Stepwise substitution of a nanobody against the HEPN domain-containing protein of Alphaproteobacteria

The site considered here poses a mixed chemical problem. Much of it is the flank of a helical bundle, where alanine, valine, leucine and tyrosine side chains offer a greasy, uneven surface with little to hold a polar group. Around that surface lie acidic residues, an arginine, a lysine and a histidine, along with a short loop containing a proline. A binder must therefore bury nonpolar side chains of suitable size while satisfying the charges at the edge. The target is the HEPN domain-containing protein from Alphaproteobacteria, and the binder is a nanobody, a single antibody domain that makes contact mainly through three loops, CDR1 to CDR3.

Target sequence: MAFEREIHAVGHHLQTQVHGLAEGQKDAYARSAFNRYYYSVFLKSRELFRALNPSWSKTPHADYPLILRGDVRKQLKKGWTRARKGGDGQLMRDAEAALRAVEALSGLLEKAYAIRVVADYEPEEVVDFSGGDRFSLKEVEITSAHAWRSQCDTFCSEIHSVWIQVNV
Starting nanobody sequence: QVQLQESGGGLVQAGGSLRLSCVASGRSISGDLMVWFRQAPGKERKFVAAIIATLTIYAESVKGRFTISRDNAKNTVHLQMNSLKPEDTAVYYCHSEDWDTKEHYWGKGTQVTVSS

The two are predicted to dock like this:
Amino acid sequence: MAFEREIHAVGHHLQTQVHGLAEGQKDAYARSAFNRYYYSVFLKSRELFRALNPSWSKTPHADYPLILRGDVRKQLKKGWTRARKGGDGQLMRDAEAALRAVEALSGLLEKAYAIRVVADYEPEEVVDFSGGDRFSLKEVEITSAHAWRSQCDTFCSEIHSVWIQVNV
Amino acid sequence: QVQLQESGGGLVQAGGSLRLSCVASGRSISGDLMVWFRQAPGKERKFVAAIIATLTIYAESVKGRFTISRDNAKNTVHLQMNSLKPEDTAVYYCHSEDWDTKEHYWGKGTQVTVSS
Repeated sequence: MAFEREIHAVGHHLQTQVHGLAEGQKDAYARSAFNRYYYSVFLKSRELFRALNPSWSKTPHADYPLILRGDVRKQLKKGWTRARKGGDGQLMRDAEAALRAVEALSGLLEKAYAIRVVADYEPEEVVDFSGGDRFSLKEVEITSAHAWRSQCDTFCSEIHSVWIQVNV
Repeated sequence: QVQLQESGGGLVQAGGSLRLSCVASGRSISGDLMVWFRQAPGKERKFVAAIIATLTIYAESVKGRFTISRDNAKNTVHLQMNSLKPEDTAVYYCHSEDWDTKEHYWGKGTQVTVSS
């Protein structure tokens, strides 16, 4: 199992244990689950950046949304333009999907970073356990955070598959 | 290893403004999570604001009054504090979390005192 999947599995284990805990432990476990889901997405995104440009693996991970909206978007747009001029309708559609994935992944990474900061550094923002078996932090549901890894995986695949076609 | 040095604290009347600076040395903090905390006498240290990449996060008690920013060319983080209240009186600490190693670093703090 890839390390990022192992981290995700730890997050899910913590999530499932929360409602069986004493009140004083619920908060710590819930915040730790959000932290693990953030880290799994971070690791998956690092794999993408290594595949796109090995020198980007040295980039601070907090800069990933900027690189996505900058250099990555620019190259994908150039690829789209070449596909349009060359009459390659399938590559045009794939590049359009990849450009949407760039923005979606950038937004996902920003949301994940923000919740991780609240989880780790802002104990005064209380986890909301009023939703039965679910819980939320700053109105972000744990089930949404659980889904981040699979969403990230999809966006990464969409970006990478086009990238290798347009950066020959 | 990074060393953090805060400055810009002082005595100010309620409604006034101060600008805190945190200068880092030893390595670049451009990729780090940078955080301001504050600690009033006899109280626990509390989160004030954080900056990471393009994201800023504020404690509810300071939102709209305080602004965190960074100047990567000067390896510095700032906290602009407007509309200061006596309850903002505290020692303000700069904190960094290394994006790669996850090590935590703290400055020595700078005193902010808001008189009524």

Residues are numbered sequentially along each chain, not by an antibody scheme. Structures and binding effects alike were calculated, and none was measured. Substitutions were tried in rounds, each made on the running best, the strongest design so far by prediction.

In the starting model, the nanobody's Leu33, Val35, Phe37 and Phe47 lay against the target's Tyr121, with Leu33 also reaching Val117. CDR2 covered the target's Ala62, Glu110, Tyr113, Ala114 and Val117. In CDR3, Glu97 formed a salt bridge with the target's Arg116, and Trp99 covered the loop at Lys58, Thr59 and Pro60.

The first round combined Ala50Ser + Ile57Leu, both in CDR2. Ala50 had only grazed the target's Val117, while Ile57 packed against Ala114 and Val117. The pair was computed to be strongly unfavorable, and the start remained the running best. The variant could not be placed on the target with confidence, so no new contacts can be described. Serine's polar hydroxyl may have suited the nonpolar valine poorly, though leucine's share is unknown.

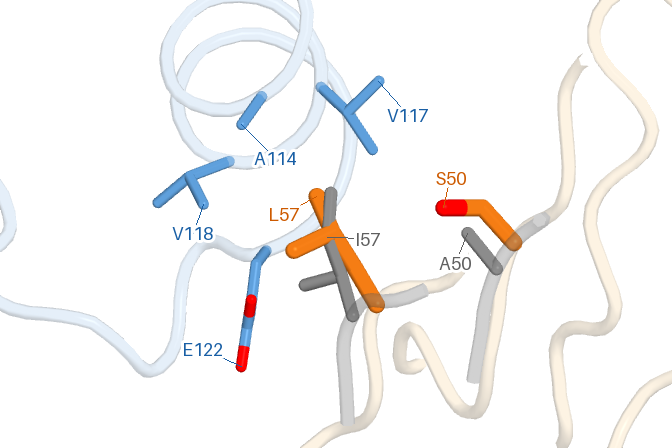
Close-up of Ala50Ser + Ile57Leu, with the old side chains gray, the new ones orange and the target's Ala114, Val117, Val118 and Glu122 blue. The close-ups each come from a single predicted structure, whose polar contacts are dashed; the text follows the consensus of the predictions, so the two can differ.

The next round was Ala53Val + Trp99Ile + Lys102Val. Ala53, in CDR2, touched the target's Ala62; Trp99 covered Lys58, Thr59 and Pro60; Lys102, also in CDR3, came only marginally near Tyr38. The modelled interaction became much weaker, and the start was kept. Again the complex had no reliable predicted arrangement. Isoleucine lacks tryptophan's broad aromatic surface, a plausible loss at the loop, but the three changes were not separated.

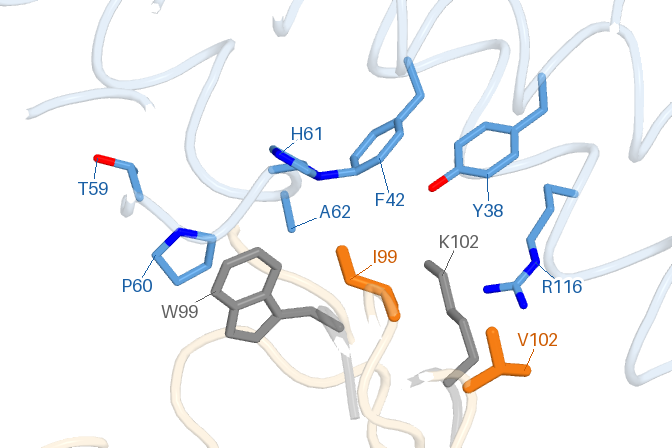
Trp99Ile and Lys102Val laid onto the earlier design's pose, near the target's Tyr38, Phe42, Thr59, Pro60, His61, Ala62 and Arg116.

Leu33Gln + Val35Pro then altered CDR1, where Leu33 packed on the target's Val117 and Tyr121 and Val35 on Tyr121. This was predicted to be strongly unfavorable, leaving the start in place. The model gave no trustworthy binding position. Glutamine's polar amide was probably a poor exchange for leucine beside valine, although proline may have contributed as well.

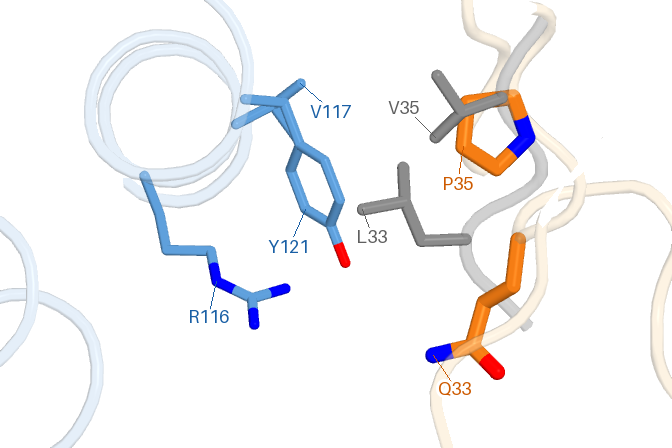
Leu33Gln + Val35Pro laid onto the earlier design's pose, with the target's Arg116, Val117 and Tyr121.

Gly31Ser + Ala53Ser placed two small hydroxyl side chains in CDR1 and CDR2. Gly31 had merely skirted the target's Pro60, and Ala53 packed on Ala62. The pair was computed to be favorable and became the running best. Ser31 now packed on Pro60, and Ser53 kept its contact with Ala62. Elsewhere, Phe47 reached Val117 and the backbone of the nanobody's Tyr58 hydrogen-bonded to Lys138, while Trp99 lost Thr59. The extra contact from a side chain that glycine lacks may have helped, but the two serines were not tested apart.

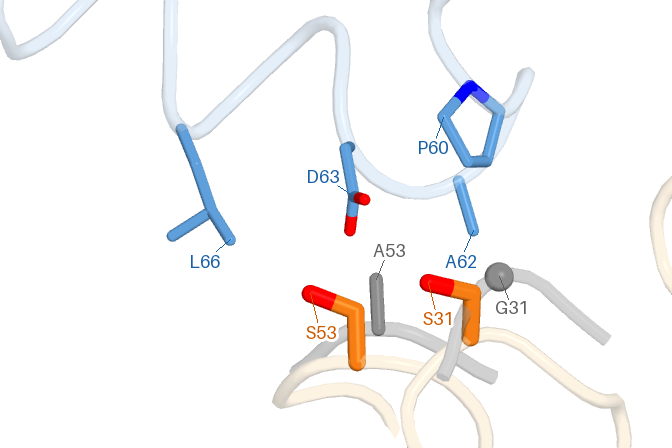
Close-up of Gly31Ser + Ala53Ser with the target's Pro60, Ala62, Asp63 and Leu66.

On this new background came Ser53Met + Thr54Asn + Trp99Ala. Ser53 touched the target's Ala62, Thr54 lay at the margin of Leu66, and Trp99 packed on Pro60. The modelled interaction weakened greatly, and the substitutions were dropped. No dependable pose emerged. Alanine removes nearly all of tryptophan's contact surface, a likely cost at Pro60, but the CDR2 changes could also be responsible.

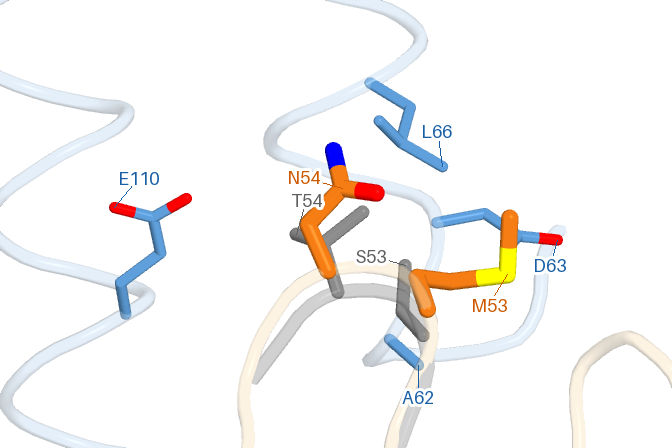
Close-up of Ser53Met and Thr54Asn with the target's Ala62, Asp63, Leu66 and Glu110.

Ala50Tyr + Leu55Asn returned to the centre of CDR2. Ala50 still only brushed the target's Val117, and Leu55 packed on Tyr113 and Ala114. The computed effect was strongly unfavorable, so the running best stood. The model could not settle the variant on the site. Tyrosine is far bulkier than alanine and asparagine more polar than leucine; either property could have disturbed this nonpolar contact.

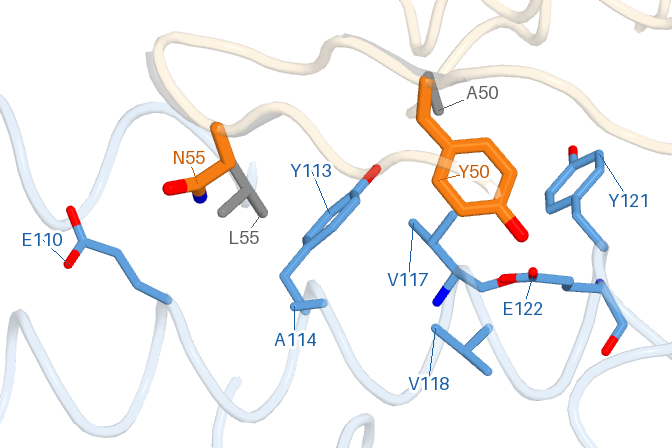
Ala50Tyr + Leu55Asn laid onto the earlier design's pose, with the target's Glu110, Tyr113, Ala114, Val117, Val118, Tyr121 and Glu122.

Leu33Tyr + Ile57Val changed two residues that shared the target's Val117: Leu33 also packed on Tyr121, and Ile57 on Ala114. Binding was predicted to be much weaker, and neither substitution was retained. The new contacts remain unknown for want of a confident model. One side chain grew and the other shrank, so a poorer fit in size is a reasonable inference.

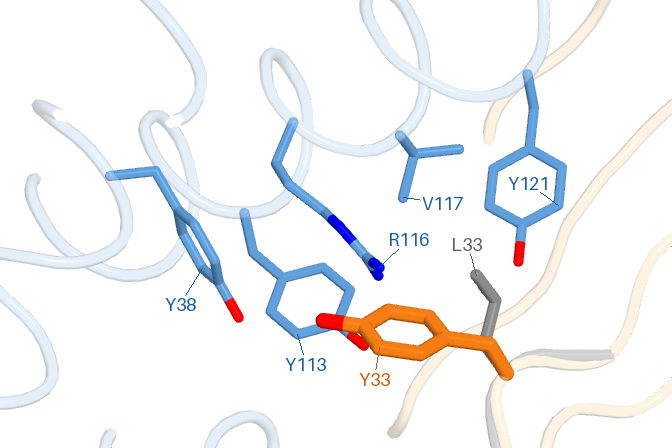
Leu33Tyr laid onto the earlier design's pose, with the target's Tyr38, Tyr113, Arg116, Val117 and Tyr121.

Ser31Tyr + Glu97Asp followed. Ser31 packed on the target's Pro60, and Glu97 made a salt bridge with Arg116 and a hydrogen bond to Tyr121. The pair was computed to be strongly unfavorable and was not carried forward. Its placement was too uncertain to read contacts from. Aspartate keeps the negative charge but is shorter than glutamate, which may have compromised the salt bridge; the bulk of Tyr31 is an equally open explanation.

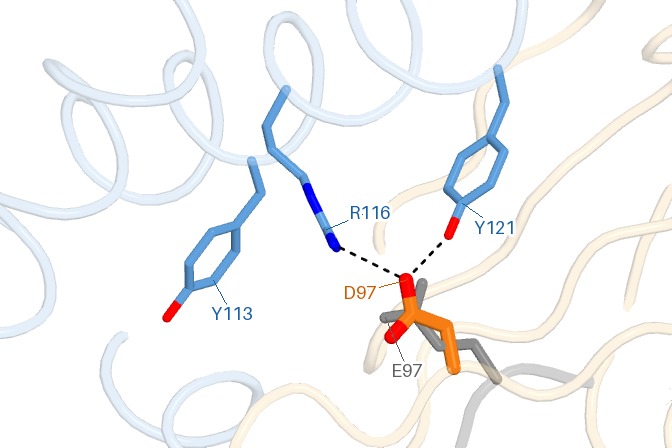
Close-up of Glu97Asp with the target's Tyr113, Arg116 and Tyr121.

The following round joined Ile52Leu + Asp98Glu + Trp99Met. Ile52 packed on the target's Ala62 and Tyr113, Asp98 had no steady contact, and Trp99 lay on Pro60. The modelled interaction became stronger, making this the running best. Leu52 kept both of its predecessor's contacts, and Glu98 still touched nothing steadily. Met99 moved to His61 and Arg116, and the side chain of Asp100 gained hydrogen bonds to both the backbone and the side chain of His61, whereas Ser53 lost Ala62. The new polar contacts at His61 may account for part of the gain, which cannot be assigned to any one substitution.

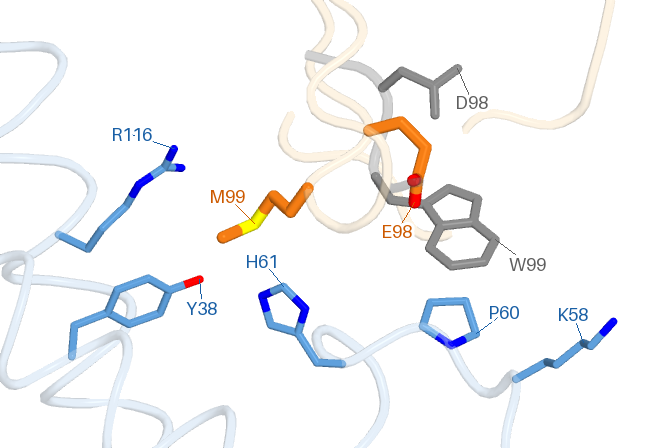
Close-up of Asp98Glu and Trp99Met with the target's Tyr38, Lys58, Pro60, His61 and Arg116.

Ser31Gly + Met99Phe was tried next. In the running best, Ser31 packed on the target's Pro60 and hydrogen-bonded to Asp63, and Met99 packed on His61 and Arg116. The outcome was a much weaker predicted interaction, and the running best was unchanged. Phe99 packed on Tyr38, Phe42 and His61 but not Arg116, and Gly31 had no steady contact. Ser53 regained Ala62, yet Asp100 lost its bond to the backbone of His61, and Lys102 came close to the like-charged Arg36. Glycine has no side chain to replace serine's contacts, which probably contributed.

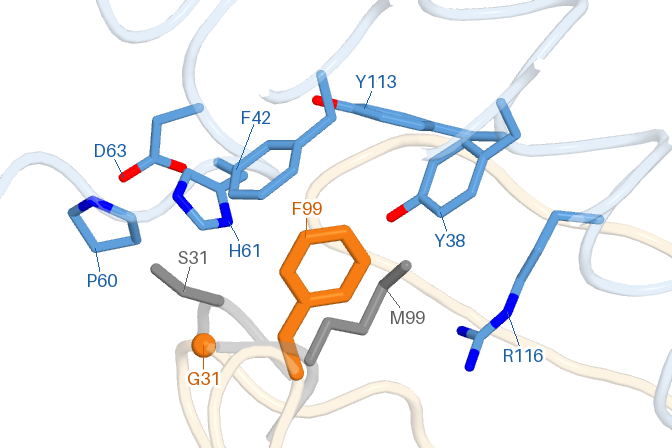
Close-up of Ser31Gly + Met99Phe with the target's Tyr38, Phe42, Pro60, His61, Asp63, Tyr113 and Arg116.

Leu33Phe + Tyr58Phe + Asp100Arg touched all three loops. Leu33 packed on the target's Val117 and Tyr121, Tyr58 offered a backbone hydrogen bond to Lys138, and Asp100 bonded to His61. Together they were computed to be strongly unfavorable and were set aside. The predicted complex was not well defined. Arginine reverses aspartate's charge, a likely disruption near His61, but the larger Phe33 may have mattered too.

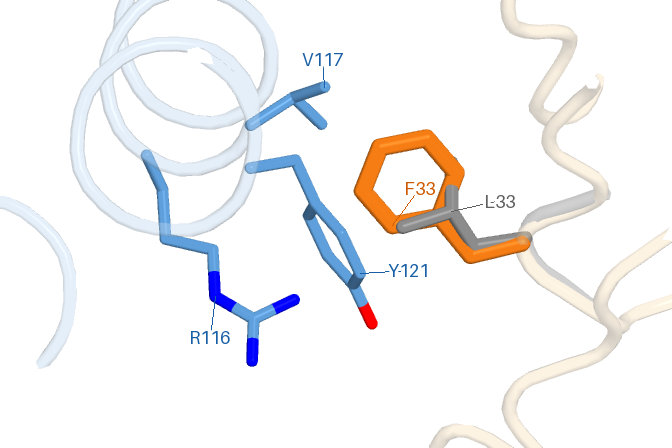
Leu33Phe laid onto the earlier design's pose, with the target's Arg116, Val117 and Tyr121.

Met99Asn + His104Leu altered CDR3 alone. Met99 packed on the target's His61 and Arg116, and His104 only just reached Tyr121. The modelled interaction fell sharply in strength, and the earlier residues were kept. No firm pose was available for comparison. Asparagine is smaller and more polar than methionine, so lost packing is the simpler inference, with the effect of Leu104 unresolved.

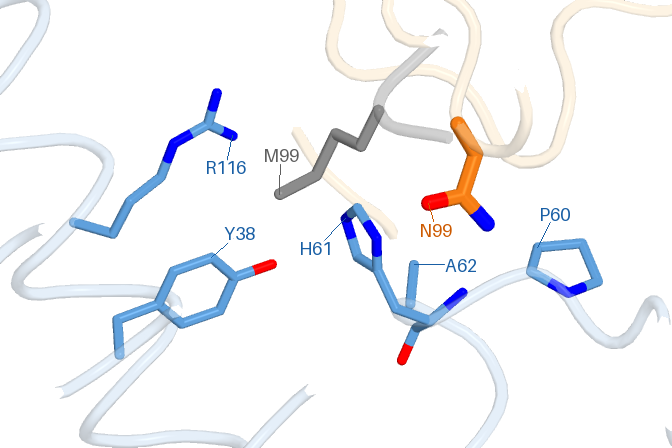
Close-up of Met99Asn with the target's Tyr38, Pro60, His61, Ala62 and Arg116.

Leu33Phe + Leu52Val again put phenylalanine at position 33, this time with a shorter side chain at 52. Leu33 packed on the target's Val117 and Tyr121, and Leu52 on Ala62 and Tyr113. The computed result was strongly unfavorable, with no change to the running best. The arrangement could not be modelled confidently. Both substitutions stayed nonpolar, so altered size is the likelier problem, though which one mattered is unclear.

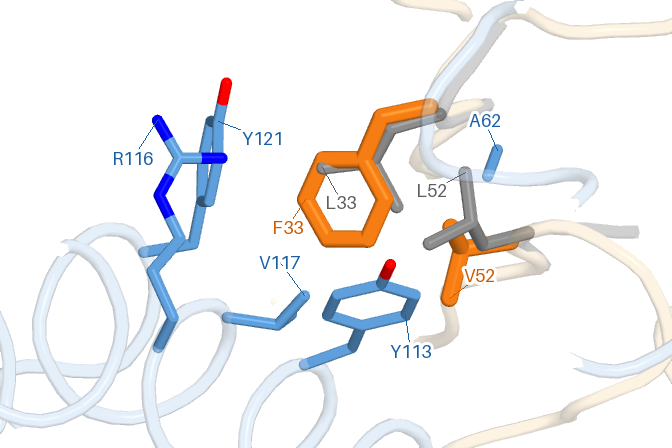
Leu33Phe + Leu52Val laid onto the earlier design's pose, with the target's Ala62, Tyr113, Arg116, Val117 and Tyr121.

In Ile57Gln + Glu97Pro, Ile57 packed on the target's Ala114 and Val117, while Glu97 held Arg116 through a salt bridge and Tyr121 through a hydrogen bond. The pair was predicted to weaken binding severely and was not adopted. It had no convincing bound model. Proline has no charge with which to keep the salt bridge, a probable loss, and glutamine placed a polar group among nonpolar neighbours.

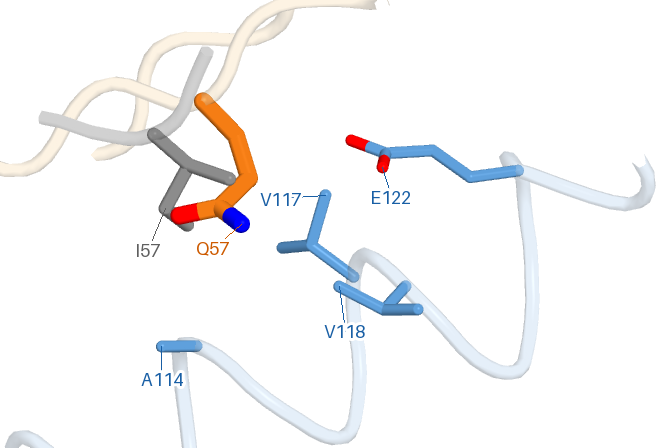
Close-up of Ile57Gln with the target's Ala114, Val117, Val118 and Glu122.

Ile57Leu + Tyr58Arg revisited the end of CDR2. Ile57 packed on the target's Ala114 and Val117, and the backbone of Tyr58 hydrogen-bonded to Lys138. The modelled interaction was much weaker, and the running best persisted. Leu57 retained both contacts; Arg58 lost the bond to Lys138 and came only loosely near Glu122. That lost bond may have contributed, but the contacts do not explain so large a drop.

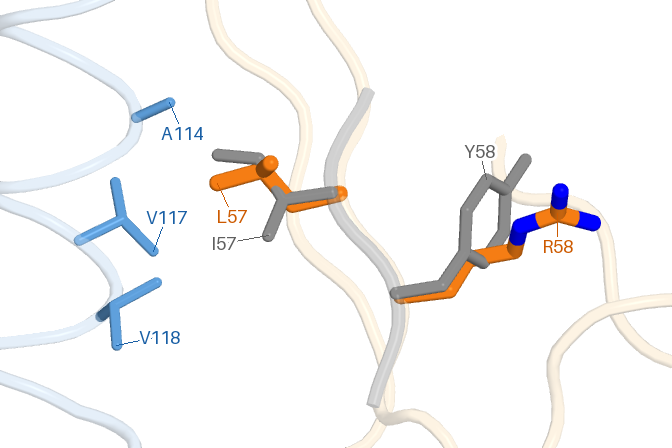
Close-up of Ile57Leu + Tyr58Arg with the target's Ala114, Val117 and Val118.

Glu98Asp + Met99Phe came next, with Ser31 left intact. Glu98 had no steady contact, and Met99 packed on the target's His61 and Arg116. The pair was computed to be favorable and became the running best. Asp98 remained without a steady partner, while Phe99 spread over Tyr38, His61, Ala62, Tyr113 and Arg116. Lys102 gained a hydrogen bond to Tyr38 and Val35 packed on Tyr121, although Phe47 lost Val117 and Tyr58 lost Lys138. The wider aromatic contact is a likely source of the gain.

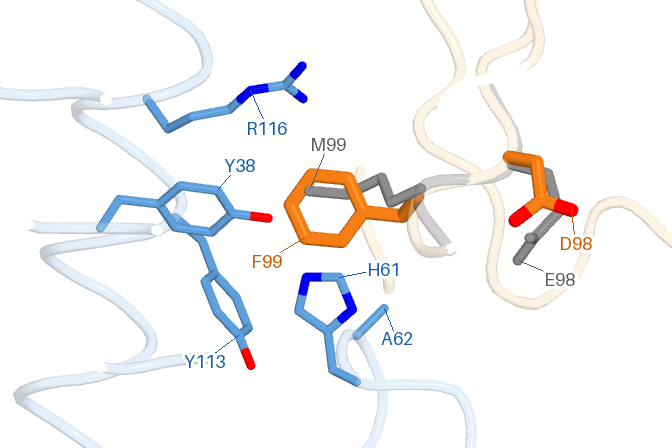
Close-up of Glu98Asp + Met99Phe with the target's Tyr38, His61, Ala62, Tyr113 and Arg116.

The last round was Ser31Asp + Leu55Asn. Ser31 packed on the target's Pro60 and hydrogen-bonded to Asp63, and Leu55 packed on Tyr113 and Ala114. The pair was computed to be strongly unfavorable, so it was not kept. Asp31 nevertheless bonded to the backbone of His61 and Ala62 and to the His61 side chain, and the backbone of Asn55 bonded to Tyr113. Against this, Asn55 lost Ala114, and Phe99 lost Ala62 and Tyr113. Reduced nonpolar packing may have outweighed the added hydrogen bonds.

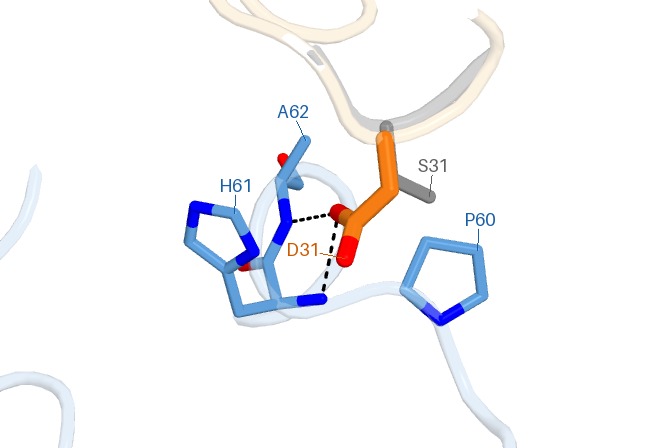
Close-up of Ser31Asp, with the old binder laid onto the new pose, beside the target's Pro60, His61 and Ala62.

The overall best was therefore the design carrying Glu98Asp + Met99Phe. It differs from the start by Gly31Ser, Ile52Leu, Ala53Ser and Trp99Phe, since position 98 had returned to aspartate, and its modelled interaction is much stronger than that of the start.

Final nanobody sequence: QVQLQESGGGLVQAGGSLRLSCVASGRSISSDLMVWFRQAPGKERKFVAAILSTLTIYAESVKGRFTISRDNAKNTVHLQMNSLKPEDTAVYYCHSEDFDTKEHYWGKGTQVTVSS

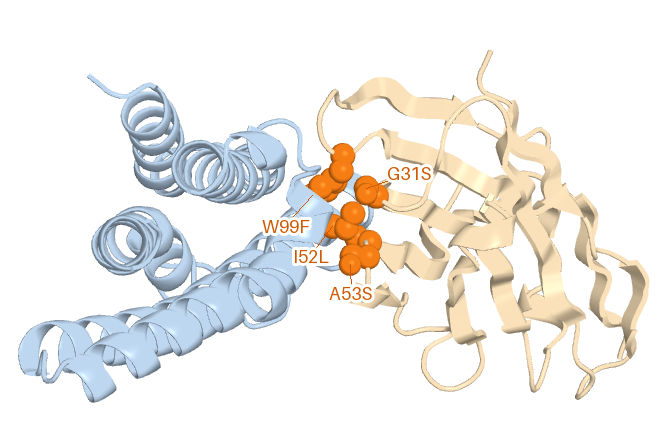
The whole final complex, with the target pale blue, the nanobody pale orange and the side chains that differ from the start shown as orange spheres.

Taken together, the predictions favor a binder that meets the target's Tyr113, Ala114, Val117 and Tyr121 with nonpolar side chains of moderate size. Leu33, Leu52, Leu55 and Ile57 fill this role in the final design. Polar replacements at 33, 55 and 57 all appeared in much weaker variants, but so did larger aromatics at 33 and close relatives of isoleucine at 57. Every one of these came with another substitution, so the lesson is caution about polarity and size rather than a proven rule for any position.

At the charged edge, the predictions favor keeping Glu97 opposite the target's Arg116 and Asp100 near His61. Shortening or removing the acid at 97, or reversing the charge at 100, occurred only in much weaker combinations. Position 99 favors a broad side chain that can cover His61 and its neighbours: phenylalanine served best here, but only with Ser31 present, while alanine, isoleucine and asparagine all featured in weaker designs. At position 31, small, uncharged serine is favored near Pro60 and Asp63, and glycine, tyrosine and aspartate fared poorly in combination. Finally, the aspartate variant at 31 shows that added hydrogen bonds need not strengthen the modelled interaction if packing is lost elsewhere.